Scientist: How does a small protein grip a surface that sets oily and aromatic side chains right beside charged ones? That is the problem at this site on a universal stress protein from Roseibacillus.

The target is: MKRILAAIDFSDVSSEVLAQTAALAQATGAQVTLVHGIEQLAAFYDIYGYTIPDVTSFETHARQRAQKALEERAQELQLSPDRYQTRVLTGPLVDSLIDCAREIDADLIVLGSHGHGIVARMLLGSTAQRIVNEAVLPSLIVPA

The starting 92-residue minibinder is: MILTIKEYLESQVEPEVWEKILDRLLEEVGLEEDVKAHYDEENNNLIFEDDDGEDVLGLLRVVENEEEDSYIAFLLIQDENLQIKKYVYEIN

Structure prediction before any mutation:
């Protein structure tokens, strides 16, 4: 195992995703790419032919805030800086995760079973279900 | 310059329009009319900032759609999970 792609959404399960990723990275010596997805706003902004400059600035600030939060949470991996990278993904989440996994040649995808607010009934969230069905590589699904 | 959401809307559109926008913001987003934000005169946007004024947390803008004789309100917010929420209201 050489490359782990771990995804968090800053929900309650994110701490467990980070803990499991850290344990695997320490045991295997794997590199970690920690990601968070946000929606791409470009098509939304161009309604009726208008381009709104501050909407572009908002997207830039939102990405920067997410990147900063990822870097802060990456400290929980307890890895030297050369063992991990952080990246904010934009666009549809599942497609972006699969594209990222392919781009970095990931051996494993790690993600939570569902987001915050779901009652524990052993039900997988839509992102986890789609990754299990659509990704062509091993996935580790971390329960809440 | 600091304005409330109502003050911004009153400067942009007529009462029939801003009343409908306020109702939608309250019902769908939970944003009350007396919430204060920074008015960006250059871009004609209402900008919601964090307590320190260092980060932009949201943006509200009203534009006229002359082709449909209507107004469009755009609201963008980054929530506590760092997800971007989008709201678009077309008012005739």
């Amino acid at each position: 195992m050489k490359r782990i792609l771990a995804a968090i959404d800053f929900s309650d399960v994110s701490s467990e995703v980070l803990a499991q990723t850290a344990a695997l990275a320490q045991a295997t010596g794997a590199q970690v790419t920690l990601v968070h997805g946000i929606e791409q706003l470009a098509a939304f902004y161009d309604i009726y032919g208008y381009t709104i400059p501050d909407v572009t600035s908002f997207e830039t600030h939102a990405r920067q805030r997410a990147q900063k939060a990822l870097e802060e949470r990456a400290q929980e991996l307890q890895l030297s800086p050369d063992r991990y990278q952080t990246r904010v993904l934009t666009g549809p989440l599942v497609d972006s995760l699969i594209d990222c996994a392919r781009e970095i040649d990931a051996d494993l995808i790690v993600l939570g079973s569902h987001g915050h607010g779901i009652v524990a009934r052993m039900l997988l969230g839509s992102t986890a279900q789609r990754i299990v069905n659509e990704a062509v590589l091993p996935s580790l699904i971390v329960p809440a | 310059m600091i304005l409330t959401i109502k003050e911004y809307l009153e400067s942009q559109v007529e009462p029939e329009v801003w009343e409908k926008i306020l109702d939608r913001l309250l019902e769908e987003v939970g944003l009350e009319e007396d919430v204060k934000a920074h008015y960006d005169e250059e871009n004609n946007n209402l900008i919601f900032e964090d307590d320190d004024g260092e980060d932009v947390l949201g943006l509200l803008r009203v534009v006229e759609n002359e082709e449909e004789d209507s107004y469009i309100a755009f609201l963008l917010i980054q929530d506590e999970n760092l997800q971007i929420k989008k709201y678009v209201y077309e008012i005739n």

Colleague: It has to cover the oily parts while leaving charges with water or a partner. The structures and binding effects here may be plausible, but all are computed, not measured.

Scientist: The first mutation is R61H, on the binder's fourth strand, where arginine grazes target I52. Does it reduce affinity?

Colleague: No, predicted affinity rises. Histidine rests against target I52 and P53, and binder N45 gains a hydrogen bond to the P53 backbone. A compact ring probably suits this loop. R61H joins the baseline.

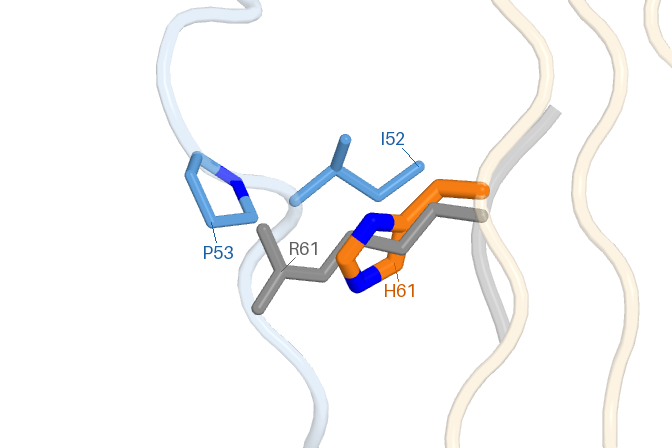
R61H beside target I52 and P53, with the old side chain gray, the new one orange and target residues blue. The close-ups each come from a single predicted structure, whose polar contacts are dashed; a bond that most other predictions lack is treated as absent in the text.

Scientist: On strand five, L76 meets target L41, Y45 and F58. Does L76F improve binding?

Colleague: No, it's predicted to be roughly neutral. Phenylalanine reaches target F44, I52 and V55, but both it and binder F74 lose Y45. Gains and losses may cancel, so leucine stays.

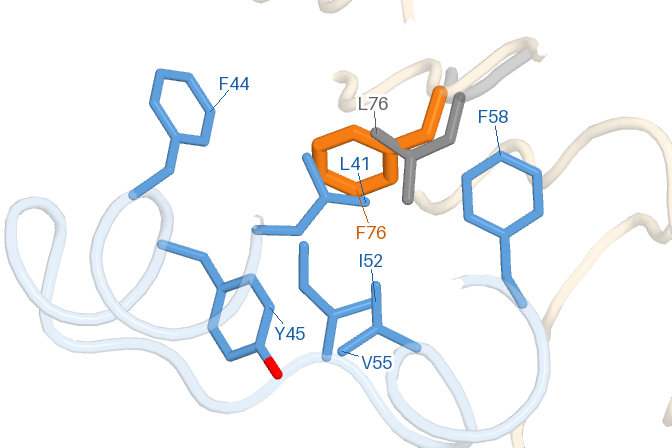
L76F with target L41, F44, Y45 and F58.

Scientist: Is L76I, against that same patch, an upgrade or a downgrade?

Colleague: A predicted downgrade. Isoleucine keeps leucine's partners, but binder Q78 and L82 lose contact with target R65 and A69, respectively. Branching near the backbone may shift the fit.

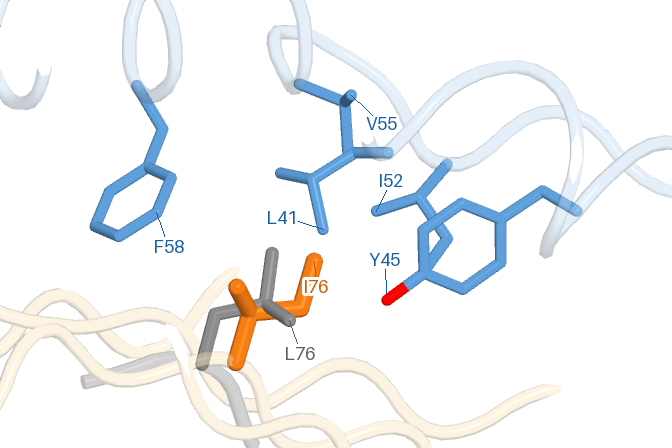
L76I with target L41, Y45 and F58.

Scientist: Does replacing that leucine by L76E weaken or strengthen the association?

Colleague: It weakens it in the model. Glutamate loses target L41 and Y45 and lies near target E59. An acid on an oily patch, beside another acid, is probably costly.

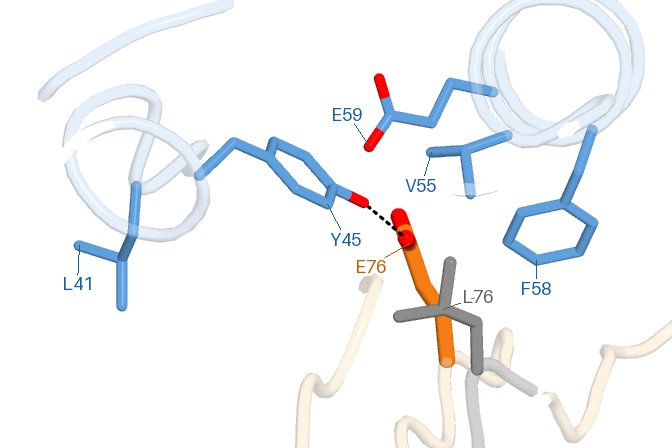
L76E with target L41, Y45, F58 and E59.

Scientist: The binder's loop residue L82 nestles against target F10, R65, A66 and A69. Does L82D reduce affinity?

Colleague: Yes, the predicted loss is large, and the binder no longer has a reliable placement. Despite the nearby arginine, this spot seems to need a nonpolar side chain.

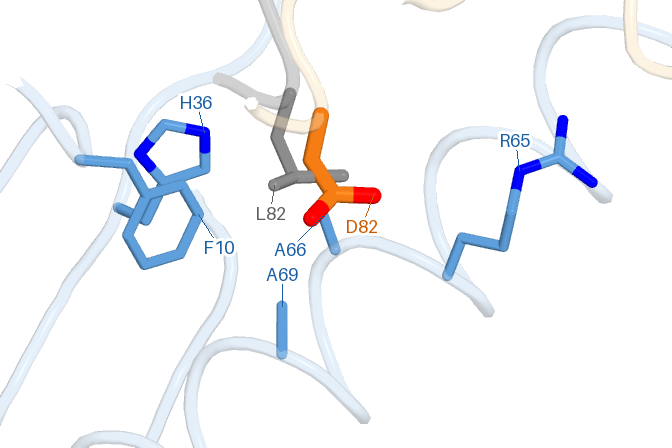
L82D with target F10, R65, A66 and A69.

Scientist: Binder F74 touches target Y45, Y48, Y50 and I52, while K86, on strand six, touches L41 and F44 and pairs with E39. Does F74A/K86W improve binding?

Colleague: No, the prediction hardly moves. Alanine only brushes I52, and tryptophan covers L41 and F44 without the salt bridge. One might offset the other, but this step can't separate them. Neither is kept.

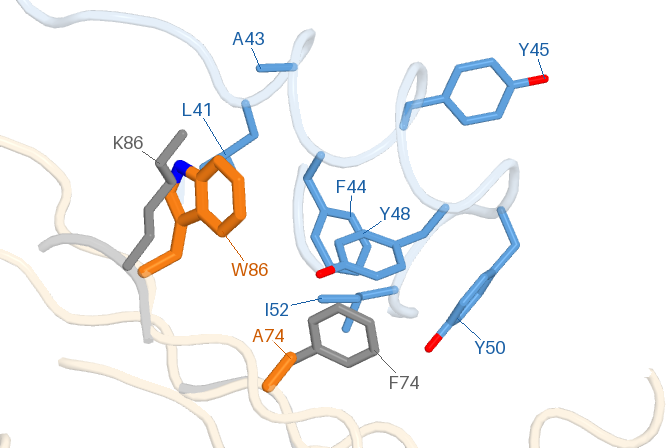
F74A/K86W with target L41, F44, Y45, Y48 and Y50.

Scientist: Binder G58, on strand four, skims target F58. Is G58K an upgrade or a downgrade?

Colleague: Neither; a sideways move in the model. Lysine also just skims F58, so it probably adds little, and glycine remains.

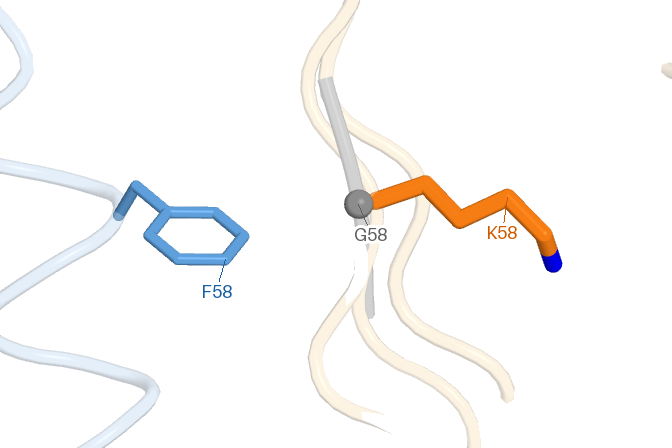
G58K beside target F58.

Scientist: Next door, L59 lightly touches target I52, P53 and D54. Does L59H weaken or strengthen the association?

Colleague: It's predicted to weaken it. Histidine makes only glancing contacts with target Y45, P53 and D54, and binder N45 loses its hydrogen bond to P53. The polar ring may unsettle its neighbors.

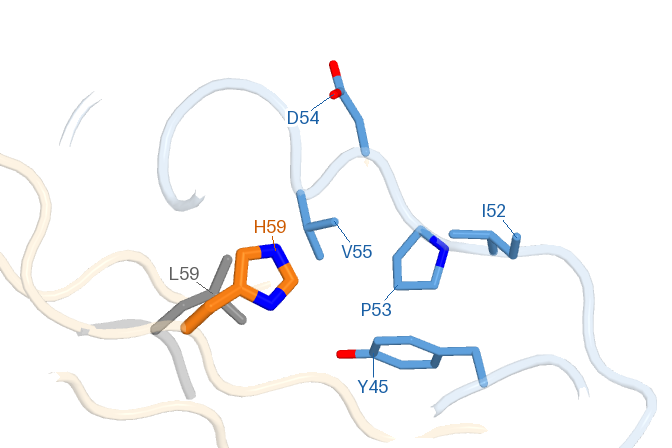
L59H with target Y45, P53 and D54.

Scientist: Does K86M reduce affinity, given lysine's contacts with target E39, L41 and F44?

Colleague: No, predicted affinity is about the same. Methionine lies against target F44 and Y48. As with the tryptophan variant, the salt bridge looks dispensable, but the baseline keeps lysine.

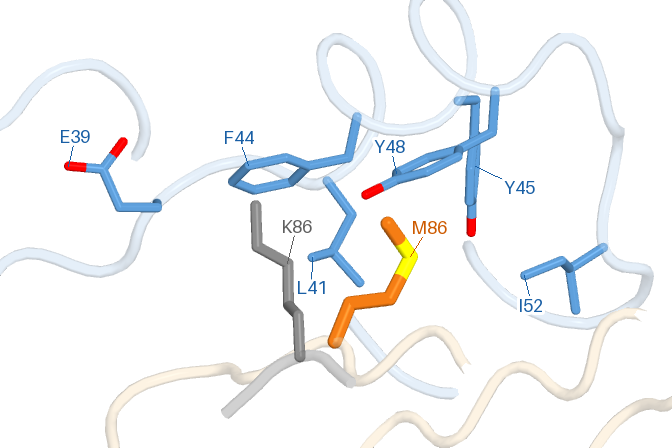
K86M with target E39, L41, F44 and Y48.

Scientist: Binder H61 rests on target I52 and P53. Does H61V improve binding?

Colleague: No, it makes predicted binding worse. Valine only grazes I52, and binder F74 and L76 lose target Y45. With arginine also behind histidine, ring shape may matter more than length or oiliness.

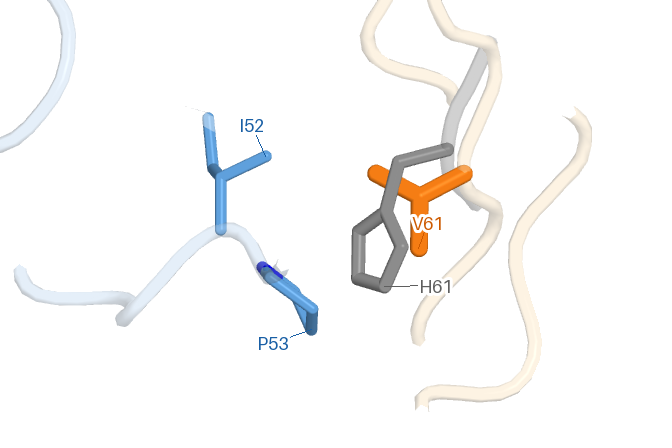
H61V beside target I52 and P53.

Scientist: On strand five, Q78 touches target A62 and R65, hydrogen bonding to the first's backbone and to the second. Is Q78W an upgrade or a downgrade?

Colleague: A large predicted downgrade. Tryptophan contacts target A62, R65 and A66 without those bonds, while binder L82 loses A66 and A69. It likely both removes a polar anchor and crowds the leucine.

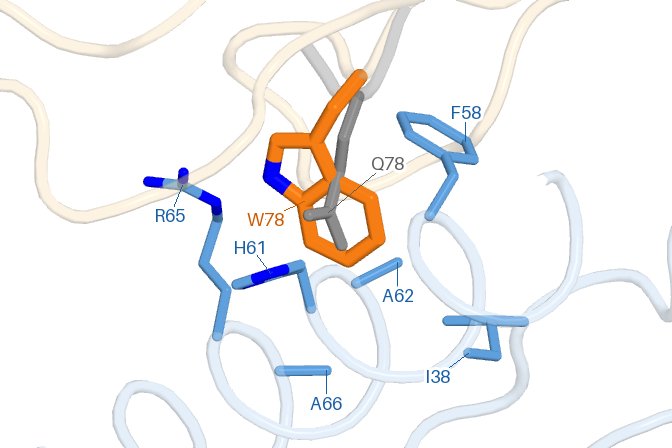
Q78W with target A62, R65 and A66.

Scientist: Binder D79, in the following loop, brushes target R65. Does D79W weaken or strengthen the association?

Colleague: The model says it weakens it. Tryptophan finds no lasting partner, Q78 loses its bond to target A62, and L82 loses A66 and A69. The loop may be shifting.

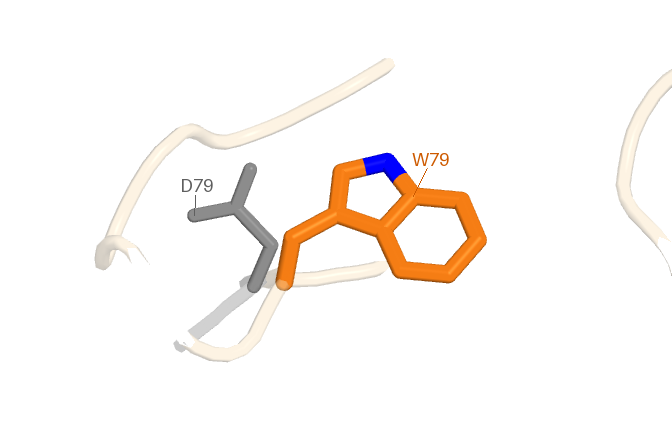
D79W, with no target residue near enough to draw.

Scientist: In that loop, Q83 lightly touches target D9, H36, G37 and H116. Does Q83I reduce affinity?

Colleague: Yes, it's predicted to. Isoleucine settles on H116, but binder N81 loses its hydrogen bond there, and L82 again leaves A66 and A69. The new contact apparently doesn't repay the disturbance.

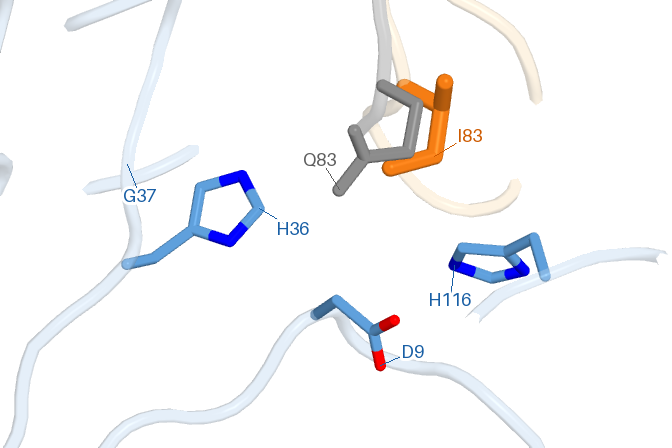
Q83I with target D9, H36, G37 and H116.

Scientist: Binder N45, on strand three, bonds to the target's P53 backbone, and loop residue V56 touches target F58 and H61. Does N45L/V56L improve binding?

Colleague: Yes, by prediction. L45 lies against P53, and although L56 merely grazes target R65, binder L57 gains target F58, H61 and A62. Better nonpolar coverage may be the reason, though neither mutation can be credited alone. Both enter the baseline.

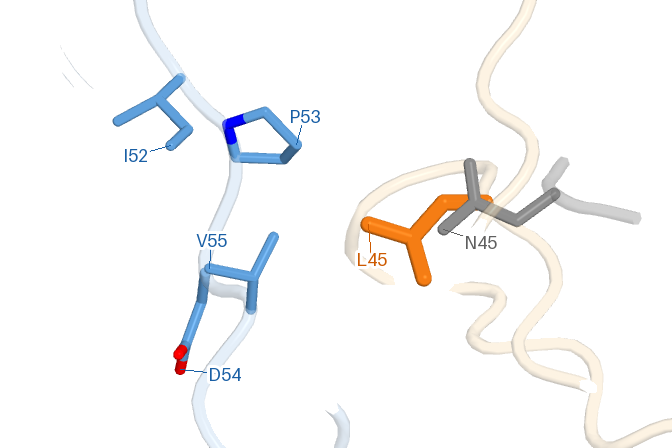
N45L, one of the paired mutations, with target I52, P53, D54 and V55.

Scientist: Binder L76 now touches target L41, F44 and F58. Is L76F an upgrade or a downgrade here?

Colleague: A predicted upgrade, and it's kept. Phenylalanine holds those partners and adds target Y45, while binder I72 gains Y48. Earlier this mutation lost Y45 and was neutral, so the preceding pair probably changed how the ring fits.

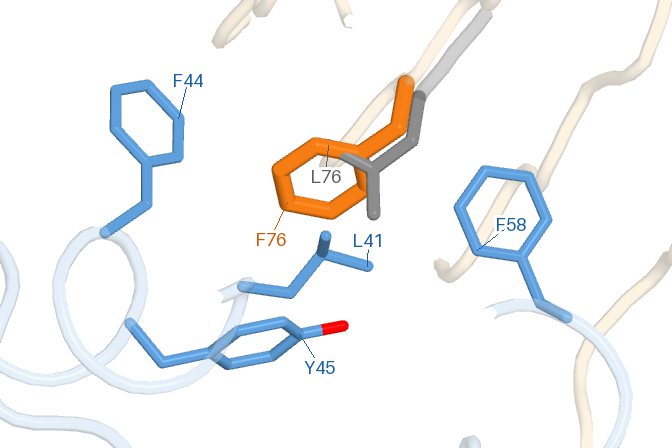
L76F with target L41, F44, Y45 and F58.

Scientist: Binder F74 sits among target F44, Y45, Y48 and Y50. Does F74V weaken or strengthen the association?

Colleague: It's expected to weaken it. Valine touches F44 and I52 but loses the tyrosines, probably for lack of reach. Alanine was tolerated here, but alongside K86W and on an earlier baseline.

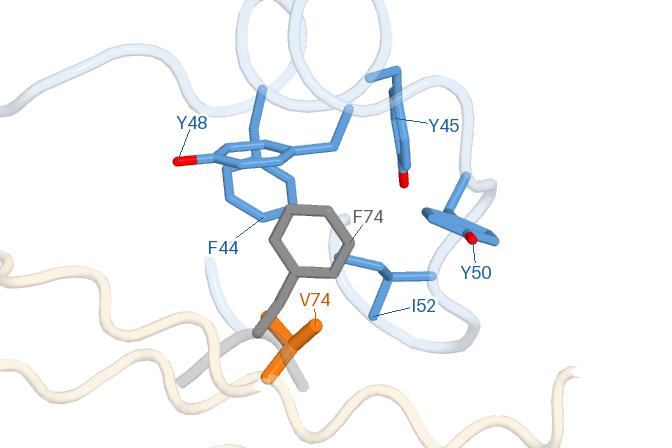
F74V with target F44, Y45, Y48, Y50 and I52.

Scientist: Which design comes out best?

Colleague: The one carrying N45L/V56L/R61H/L76F. Its predicted binding is far better than the start's, and its interface is modelled with confidence.

Its sequence is: MILTIKEYLESQVEPEVWEKILDRLLEEVGLEEDVKAHYDEENNLLIFEDDDGEDLLGLLHVVENEEEDSYIAFLFIQDENLQIKKYVYEIN

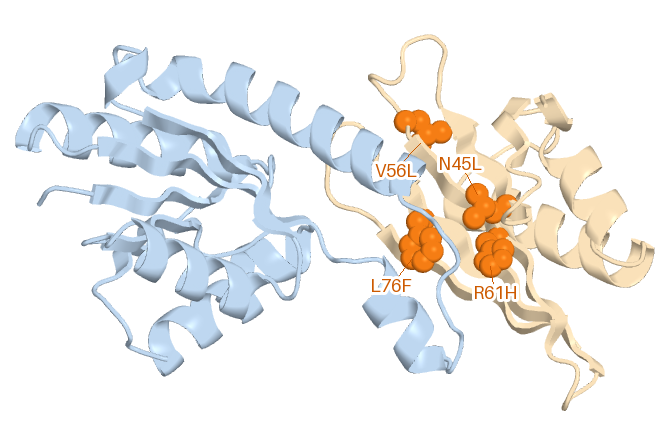
The final complex, with the target pale blue, the binder pale orange and side chains that differ from the start as orange spheres.

Scientist: So what does this target want from a binder?

Colleague: The predictions favor aromatic rings at binder positions 74 and 76, covering the target's L41, F44, Y45, Y48, Y50 and F58, though the gain at 76 depends on its surroundings. They favor histidine at 61 beside target P53, leucine at 59, and leucines at 45 and 56 as a pair. Against the target helix bearing A62 to A69, they favor a hydrogen-bonding glutamine at 78 and a nonpolar leucine at 82. Binder positions 58 and 86 look more forgiving. They disfavor acids at 76 or 82, smaller branched side chains at 61 or 74, isoleucine at 76, and bulky or oily replacements at 78, 79 or 83 that draw L82 away from the target.